The starting design is a 68-residue helical minibinder against a hemerythrin-like metal-binding protein from Pseudomonadota, and it sits on a largely helical patch of that target.

Target sequence: MSNPPVFTWSDRFLLGHRTIDDTHREFVDCVDALLRARDAEIPAALDAFARHAEAHFAQEDAWLSAADFPTGGDCHIDEHAKVMASVREVQELVAKGEVEIARELAQALMDWFPGHADYMDSALATWLVKKSHDGRPLVLRRKENL

Starting binder: MNYENLSDEELKERLRDELRAAVRYFEENGELSERFEEILKSPMTLKQRALMYMMLLIYKAEYRASRQ

A model of the two together, with the target as the first chain:
Amino acid sequence: MSNPPVFTWSDRFLLGHRTIDDTHREFVDCVDALLRARDAEIPAALDAFARHAEAHFAQEDAWLSAADFPTGGDCHIDEHAKVMASVREVQELVAKGEVEIARELAQALMDWFPGHADYMDSALATWLVKKSHDGRPLVLRRKENL
Amino acid sequence: MNYENLSDEELKERLRDELRAAVRYFEENGELSERFEEILKSPMTLKQRALMYMMLLIYKAEYRASRQ
Repeated sequence: MSNPPVFTWSDRFLLGHRTIDDTHREFVDCVDALLRARDAEIPAALDAFARHAEAHFAQEDAWLSAADFPTGGDCHIDEHAKVMASVREVQELVAKGEVEIARELAQALMDWFPGHADYMDSALATWLVKKSHDGRPLVLRRKENL
Repeated sequence: MNYENLSDEELKERLRDELRAAVRYFEENGELSERFEEILKSPMTLKQRALMYMMLLIYKAEYRASRQ
């Protein structure tokens, strides 16, 4: 029997970009799984989180690296790098049997996520929506003009 | 500044006014202030950075309540 959820998705986290919102839901789920993991489950749960976070941040970093992204992109990318560095350090400690540090990491990520999303990811989401033709539906045509 | 040597209480005290100003700027302009970007670039542990964001959310709610 699993423990009840500790970190749950809320619609207050929605930023209005489908890909970001989908990956943020998965982020929340991975952090919750790590918070609830038993000691024997921690290495796998941490690895699943790390793979998810690595892919998630890499996608955001690619968008943030665009030449026309407003100010703050480098600051945002740097924060992702700092989080991943912490994740890597915790992975090394867990490999040596120090599993409780992974729960401390998960608690910090749960506390970090809402504010980081609200203050940094929201700007990215807004820019992506605006870039997709000022909010109009992105309907792909086989012909560009006619 | 390097914040890594500060306790949680010292961090809160040091950043309280700065983060309230950052919230006000963000709510009024829709952008991160230059000062807040400097704070974000400063060395902090992940736990300290999480605490900073939790303070920002509290001050956001405080700011919005004061405006109704």

The binder's third helix supplies most of the interface. Its Leu46, Arg49, Ala50 and Tyr53 gather around target Trp112, while Arg49 and Lys60 form salt bridges with target Glu79 and Asp118, respectively. Binder Phe26 and Leu56 rest against target Tyr119, and Leu40 and Lys41 of the second helix meet target Cys75. All structures and outcomes here come from computation, with no affinities measured.

The first design has asparagine in place of Leu32, and it scores far below the start, our initial baseline. This binder loop leucine only grazes target Tyr119, but the asparagine keeps no steady contact and the binder docks differently. The leucine may help shape the loop, since its slight contact hardly explains so large a loss.

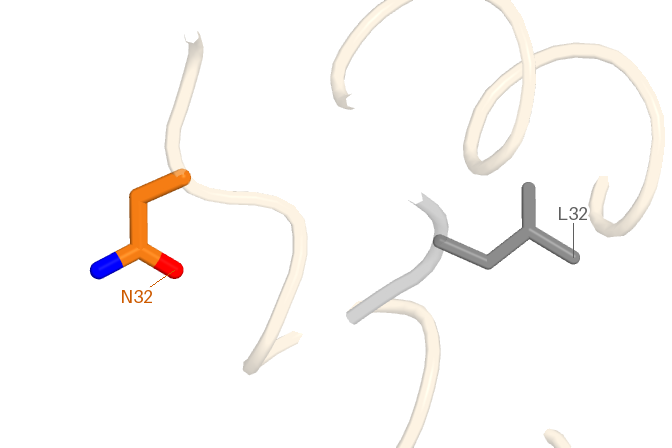
Asparagine in place of binder Leu32, with the old binder laid onto the new pose; old side chains are gray, new ones orange and target residues blue, though none is close enough to draw here. The close-ups each come from a single predicted structure, whose polar contacts are dashed; the description keeps to bonds found in a majority of the models.

With glutamine in place of Tyr53, predicted affinity decreases sharply. The tyrosine hydrogen bonds to target Glu79 and lies against Trp112, Gly115 and His116, whereas the variant has no reliable placement. Glutamine can still hydrogen bond, which suggests that the broad ring is the important loss.

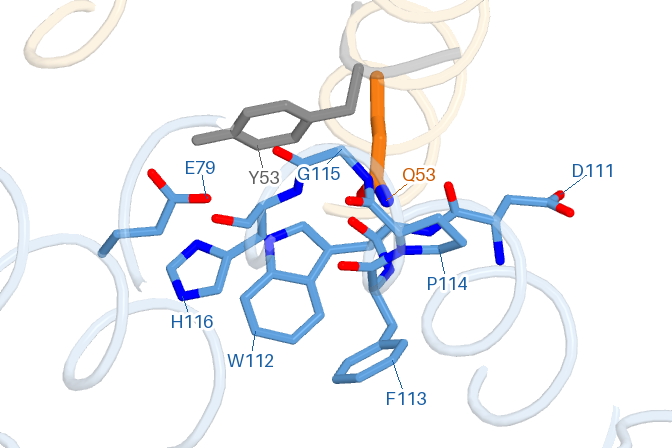
Glutamine in place of binder Tyr53, laid onto the earlier pose, with target Glu79, Trp112, Gly115 and His116 among the residues shown.

Glutamine in place of Glu37, on the second helix, is predicted to bind better. The glutamate only skims target Thr71, Gly72 and Cys75, while glutamine settles against Cys75. Removing a negative charge probably eases the approach to a stretch that includes target Asp74. This design becomes the baseline.

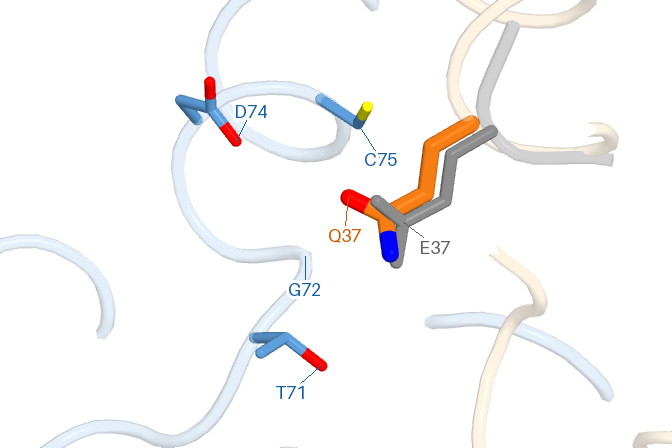
Glutamine in place of binder Glu37, beside target Thr71, Gly72, Asp74 and Cys75.

Tyrosine in place of Leu40 makes the design much less likely to bind, by the model. In the baseline, this leucine touches target Met120, a good hydrophobic match. With tyrosine, no convincing pose emerges, perhaps because the space cannot take a larger ring with a polar tip.

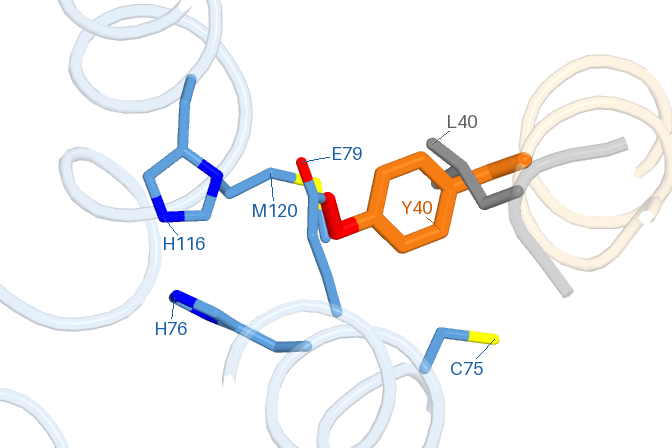
Tyrosine in place of binder Leu40, with target Cys75, His76, Glu79, His116 and Met120.

Aspartate in place of Lys41 is computed to be unfavorable. The lysine forms a salt bridge with target Asp74, leans on Cys75 and has a backbone hydrogen bond to Lys82. Aspartate loses these and puts a negative charge near target Asp78. Binder Leu40 picks up a backbone hydrogen bond to Lys82, apparently too little to offset the charge reversal.

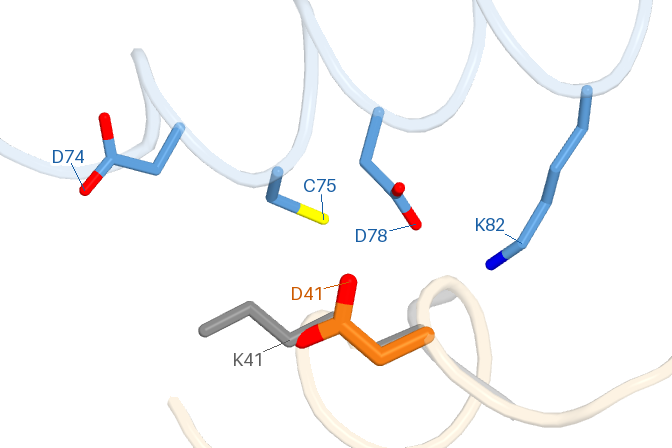
Aspartate in place of binder Lys41, near target Asp74, Cys75, Asp78 and Lys82.

Next comes lysine in place of Tyr53, which scores below the baseline. The ring's contacts around target Glu79 and Trp112 disappear, and the binder shifts to a pose where the lysine pairs with target Glu89. That salt bridge seems a poor exchange for the aromatic fit.

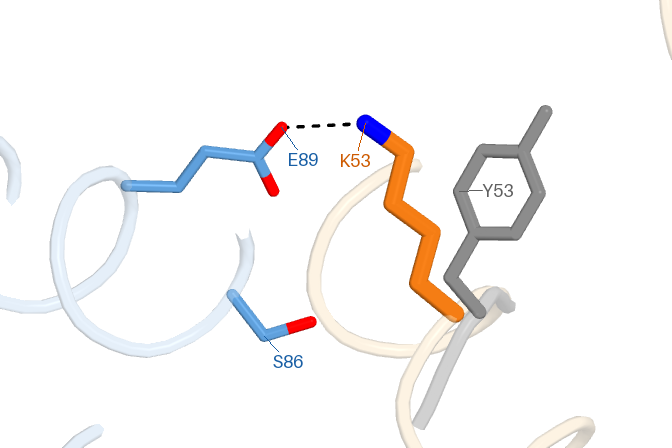
Lysine in place of binder Tyr53, with the old binder laid onto the new pose and target Ser86 and Glu89 shown.

Arginine in place of Lys60 increases predicted affinity. Both side chains form a salt bridge with target Asp118, and arginine's flat guanidinium group may pair with the carboxylate in a better geometry. The contacts alone do not explain the gain, since binder Leu56 loses a backbone hydrogen bond to target Tyr119 and Leu57 loses contact with Asp118. Arg60 joins Gln37 in the baseline.

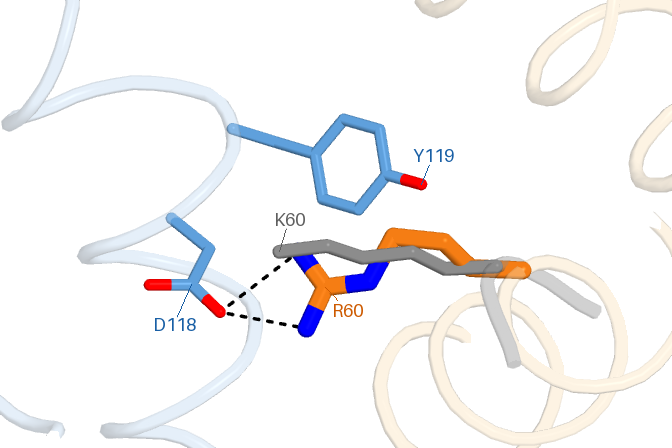
Arginine in place of binder Lys60, with target Asp118 and Tyr119.

Asparagine in place of Leu32 comes up again on this baseline and is predicted to bind far worse. Here the leucine rests properly against target Tyr119, while the asparagine hydrogen bonds to target Lys82 in an altered pose. Both attempts suggest that a hydrophobic loop residue helps hold the binder's orientation.

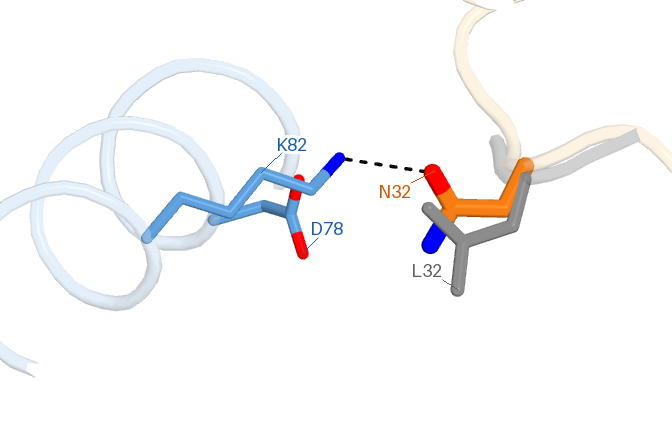
Asparagine in place of binder Leu32, with the old binder laid onto the new pose near target Asp78 and Lys82.

A design with proline in place of Arg49 scores far below the baseline. Although near the like charge of target Lys82, the arginine forms a salt bridge with Glu79 and lies along Trp112. The proline variant cannot be placed with confidence. It gives up the charge and the reach, and probably distorts the third helix as well.

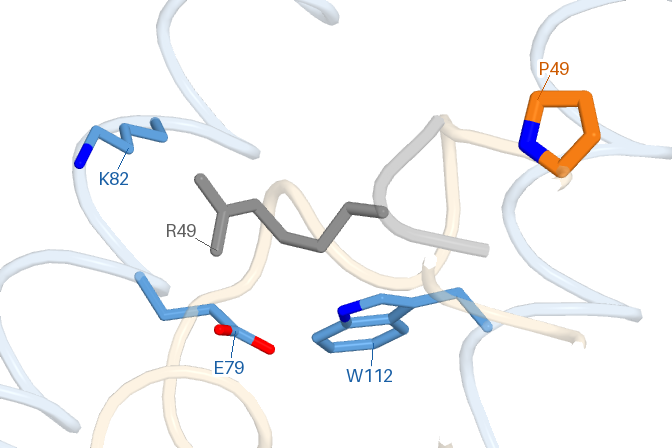
Proline in place of binder Arg49, laid onto the earlier pose beside target Glu79, Lys82 and Trp112.

Arginine in place of Lys41 leaves predicted affinity about the same. The backbone hydrogen bond to target Lys82 survives, but the Asp74 salt bridge and Cys75 contact go. Taken with the aspartate result, this suggests that avoiding a negative charge matters more here than that particular bridge. Lys41 stays.

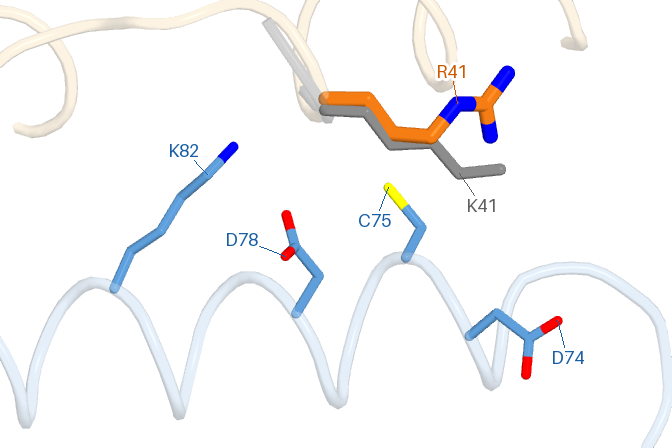
Arginine in place of binder Lys41, with target Asp74, Cys75, Asp78 and Lys82.

Methionine in place of Phe26, on the first helix, is predicted to bind worse. The phenylalanine sits against target Tyr119, whereas methionine finds no lasting contact and the pose changes. A flexible hydrophobic chain apparently cannot stand in for the rigid ring.

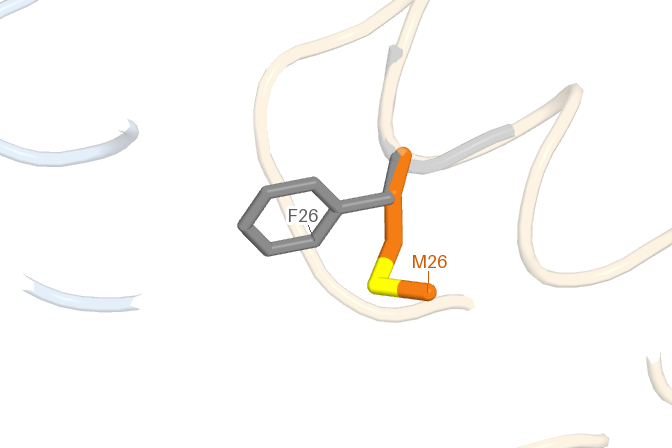
Methionine in place of binder Phe26, with the old binder laid onto the new pose and no target residue near enough to draw.

Glutamine in place of Met54 is computed to be favorable. Both of these third-helix residues lie against target Asp111. No new hydrogen bond appears, but a polar amide is plausibly a better neighbor for a carboxylate than methionine is. The baseline now carries Gln37, Gln54 and Arg60.

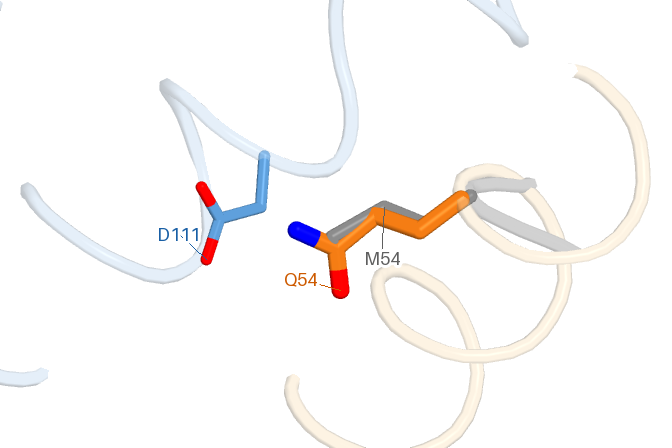
Glutamine in place of binder Met54, next to target Asp111.

With histidine in place of Gln37, the design scores about level with the baseline. Histidine keeps the contact with target Cys75 and adds Gly72, without evident benefit. This fits the idea that losing the acid is what counts at this position, and Gln37 is retained.

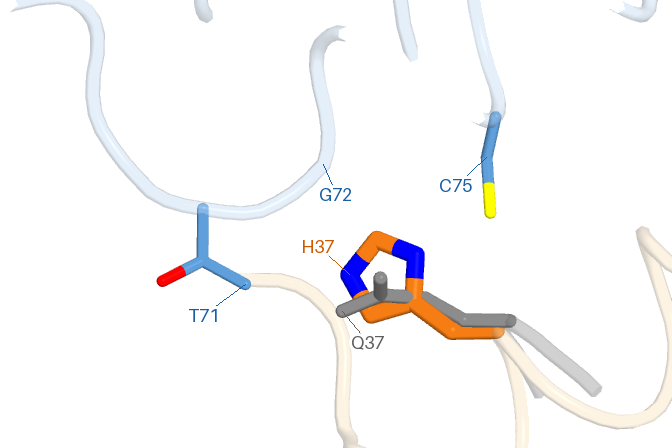
Histidine in place of binder Gln37, beside target Thr71, Gly72 and Cys75.

Arginine in place of Lys41, now alongside Gln54, again makes little difference to predicted binding. As before, it keeps the backbone hydrogen bond to target Lys82 and gives up Asp74 and Cys75. The baseline keeps its lysine.

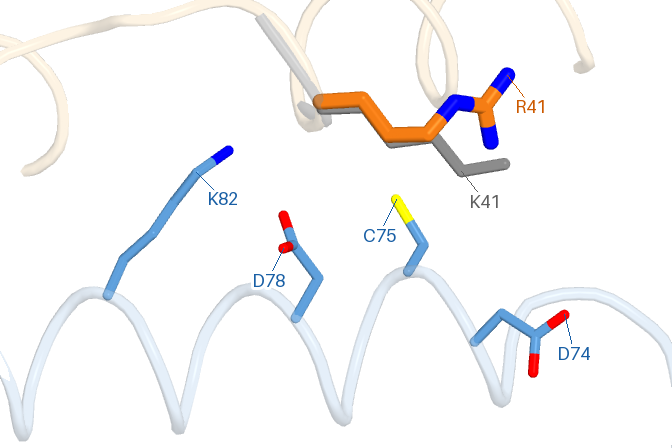
Arginine in place of binder Lys41, shown among target Asp74, Cys75, Asp78 and Lys82.

Tyrosine in place of Phe26 is computed to be roughly neutral. Either ring meets target Tyr119, though binder Leu40 loses touch with target Met120 in the variant. The position seems to want an aromatic ring and to tolerate a hydroxyl. Phe26 remains.

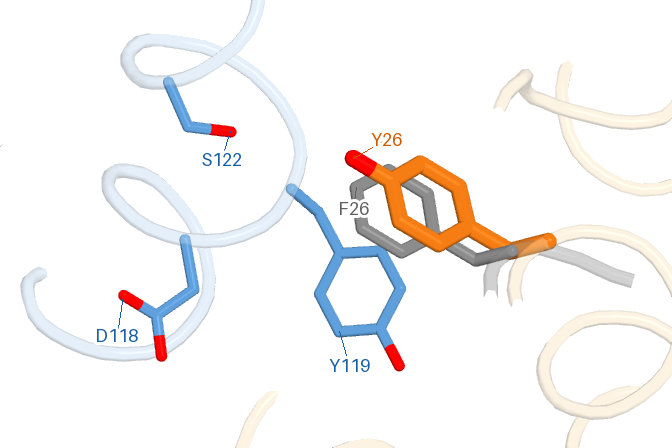
Tyrosine in place of binder Phe26, with target Asp118, Tyr119 and Ser122.

Tryptophan in place of Tyr53 is about as likely to bind as the baseline, by the model. It preserves the hydrogen bond to target Glu79 and the contacts with Trp112, Gly115 and His116, and extends to Tyr119 and Met120. Binder Arg49 gains contact with target Lys82, but Leu40 loses target Met120 and Leu46 loses target Trp112. The gains and losses may cancel, and Tyr53 is kept.

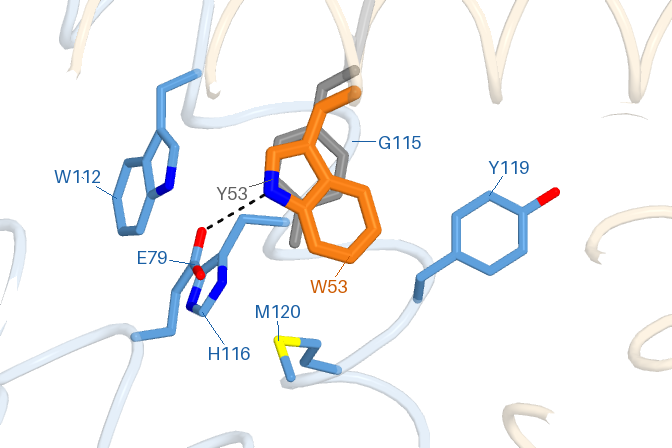
Tryptophan in place of binder Tyr53, with target Glu79, Trp112, Gly115, His116, Tyr119 and Met120.

The best design overall has glutamine in place of Glu37, glutamine in place of Met54 and arginine in place of Lys60. It is predicted to bind far better than the start, with a confidently modelled interface.

Final binder: MNYENLSDEELKERLRDELRAAVRYFEENGELSERFQEILKSPMTLKQRALMYQMLLIYRAEYRASRQ

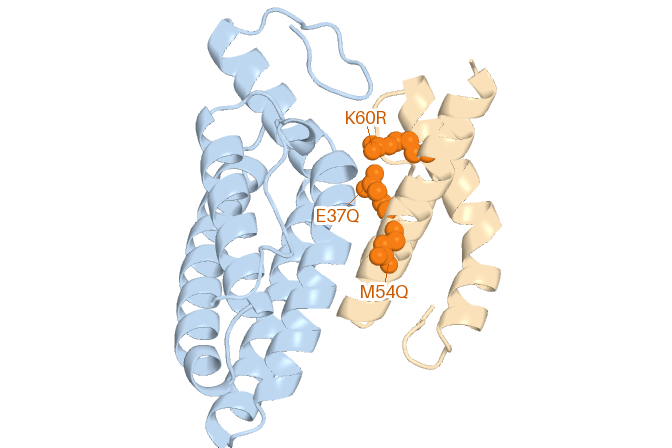
The final complex, with the target pale blue, the binder pale orange and the substituted side chains Gln37, Gln54 and Arg60 as orange spheres.

For this target, the predictions favor an aromatic hydrogen-bond donor at binder position 53, tyrosine or tryptophan, reaching target Glu79 and lying against Trp112, Gly115 and His116. Binder Leu46, Arg49 and Ala50 complete the packing around Trp112. Target Tyr119 is best served by an aromatic ring at 26 and leucine at 32, and target Met120 by leucine at 40. Around that core, the acidic surface favors positive binder residues at 41, 49 and 60, with arginine ahead of lysine at 60, and neutral polar ones at 37 and 54.

The predictions argue against acids at binder positions 37 and 41, tyrosine at 40, proline at 49, asparagine at 32, and giving up the ring at 26 or 53.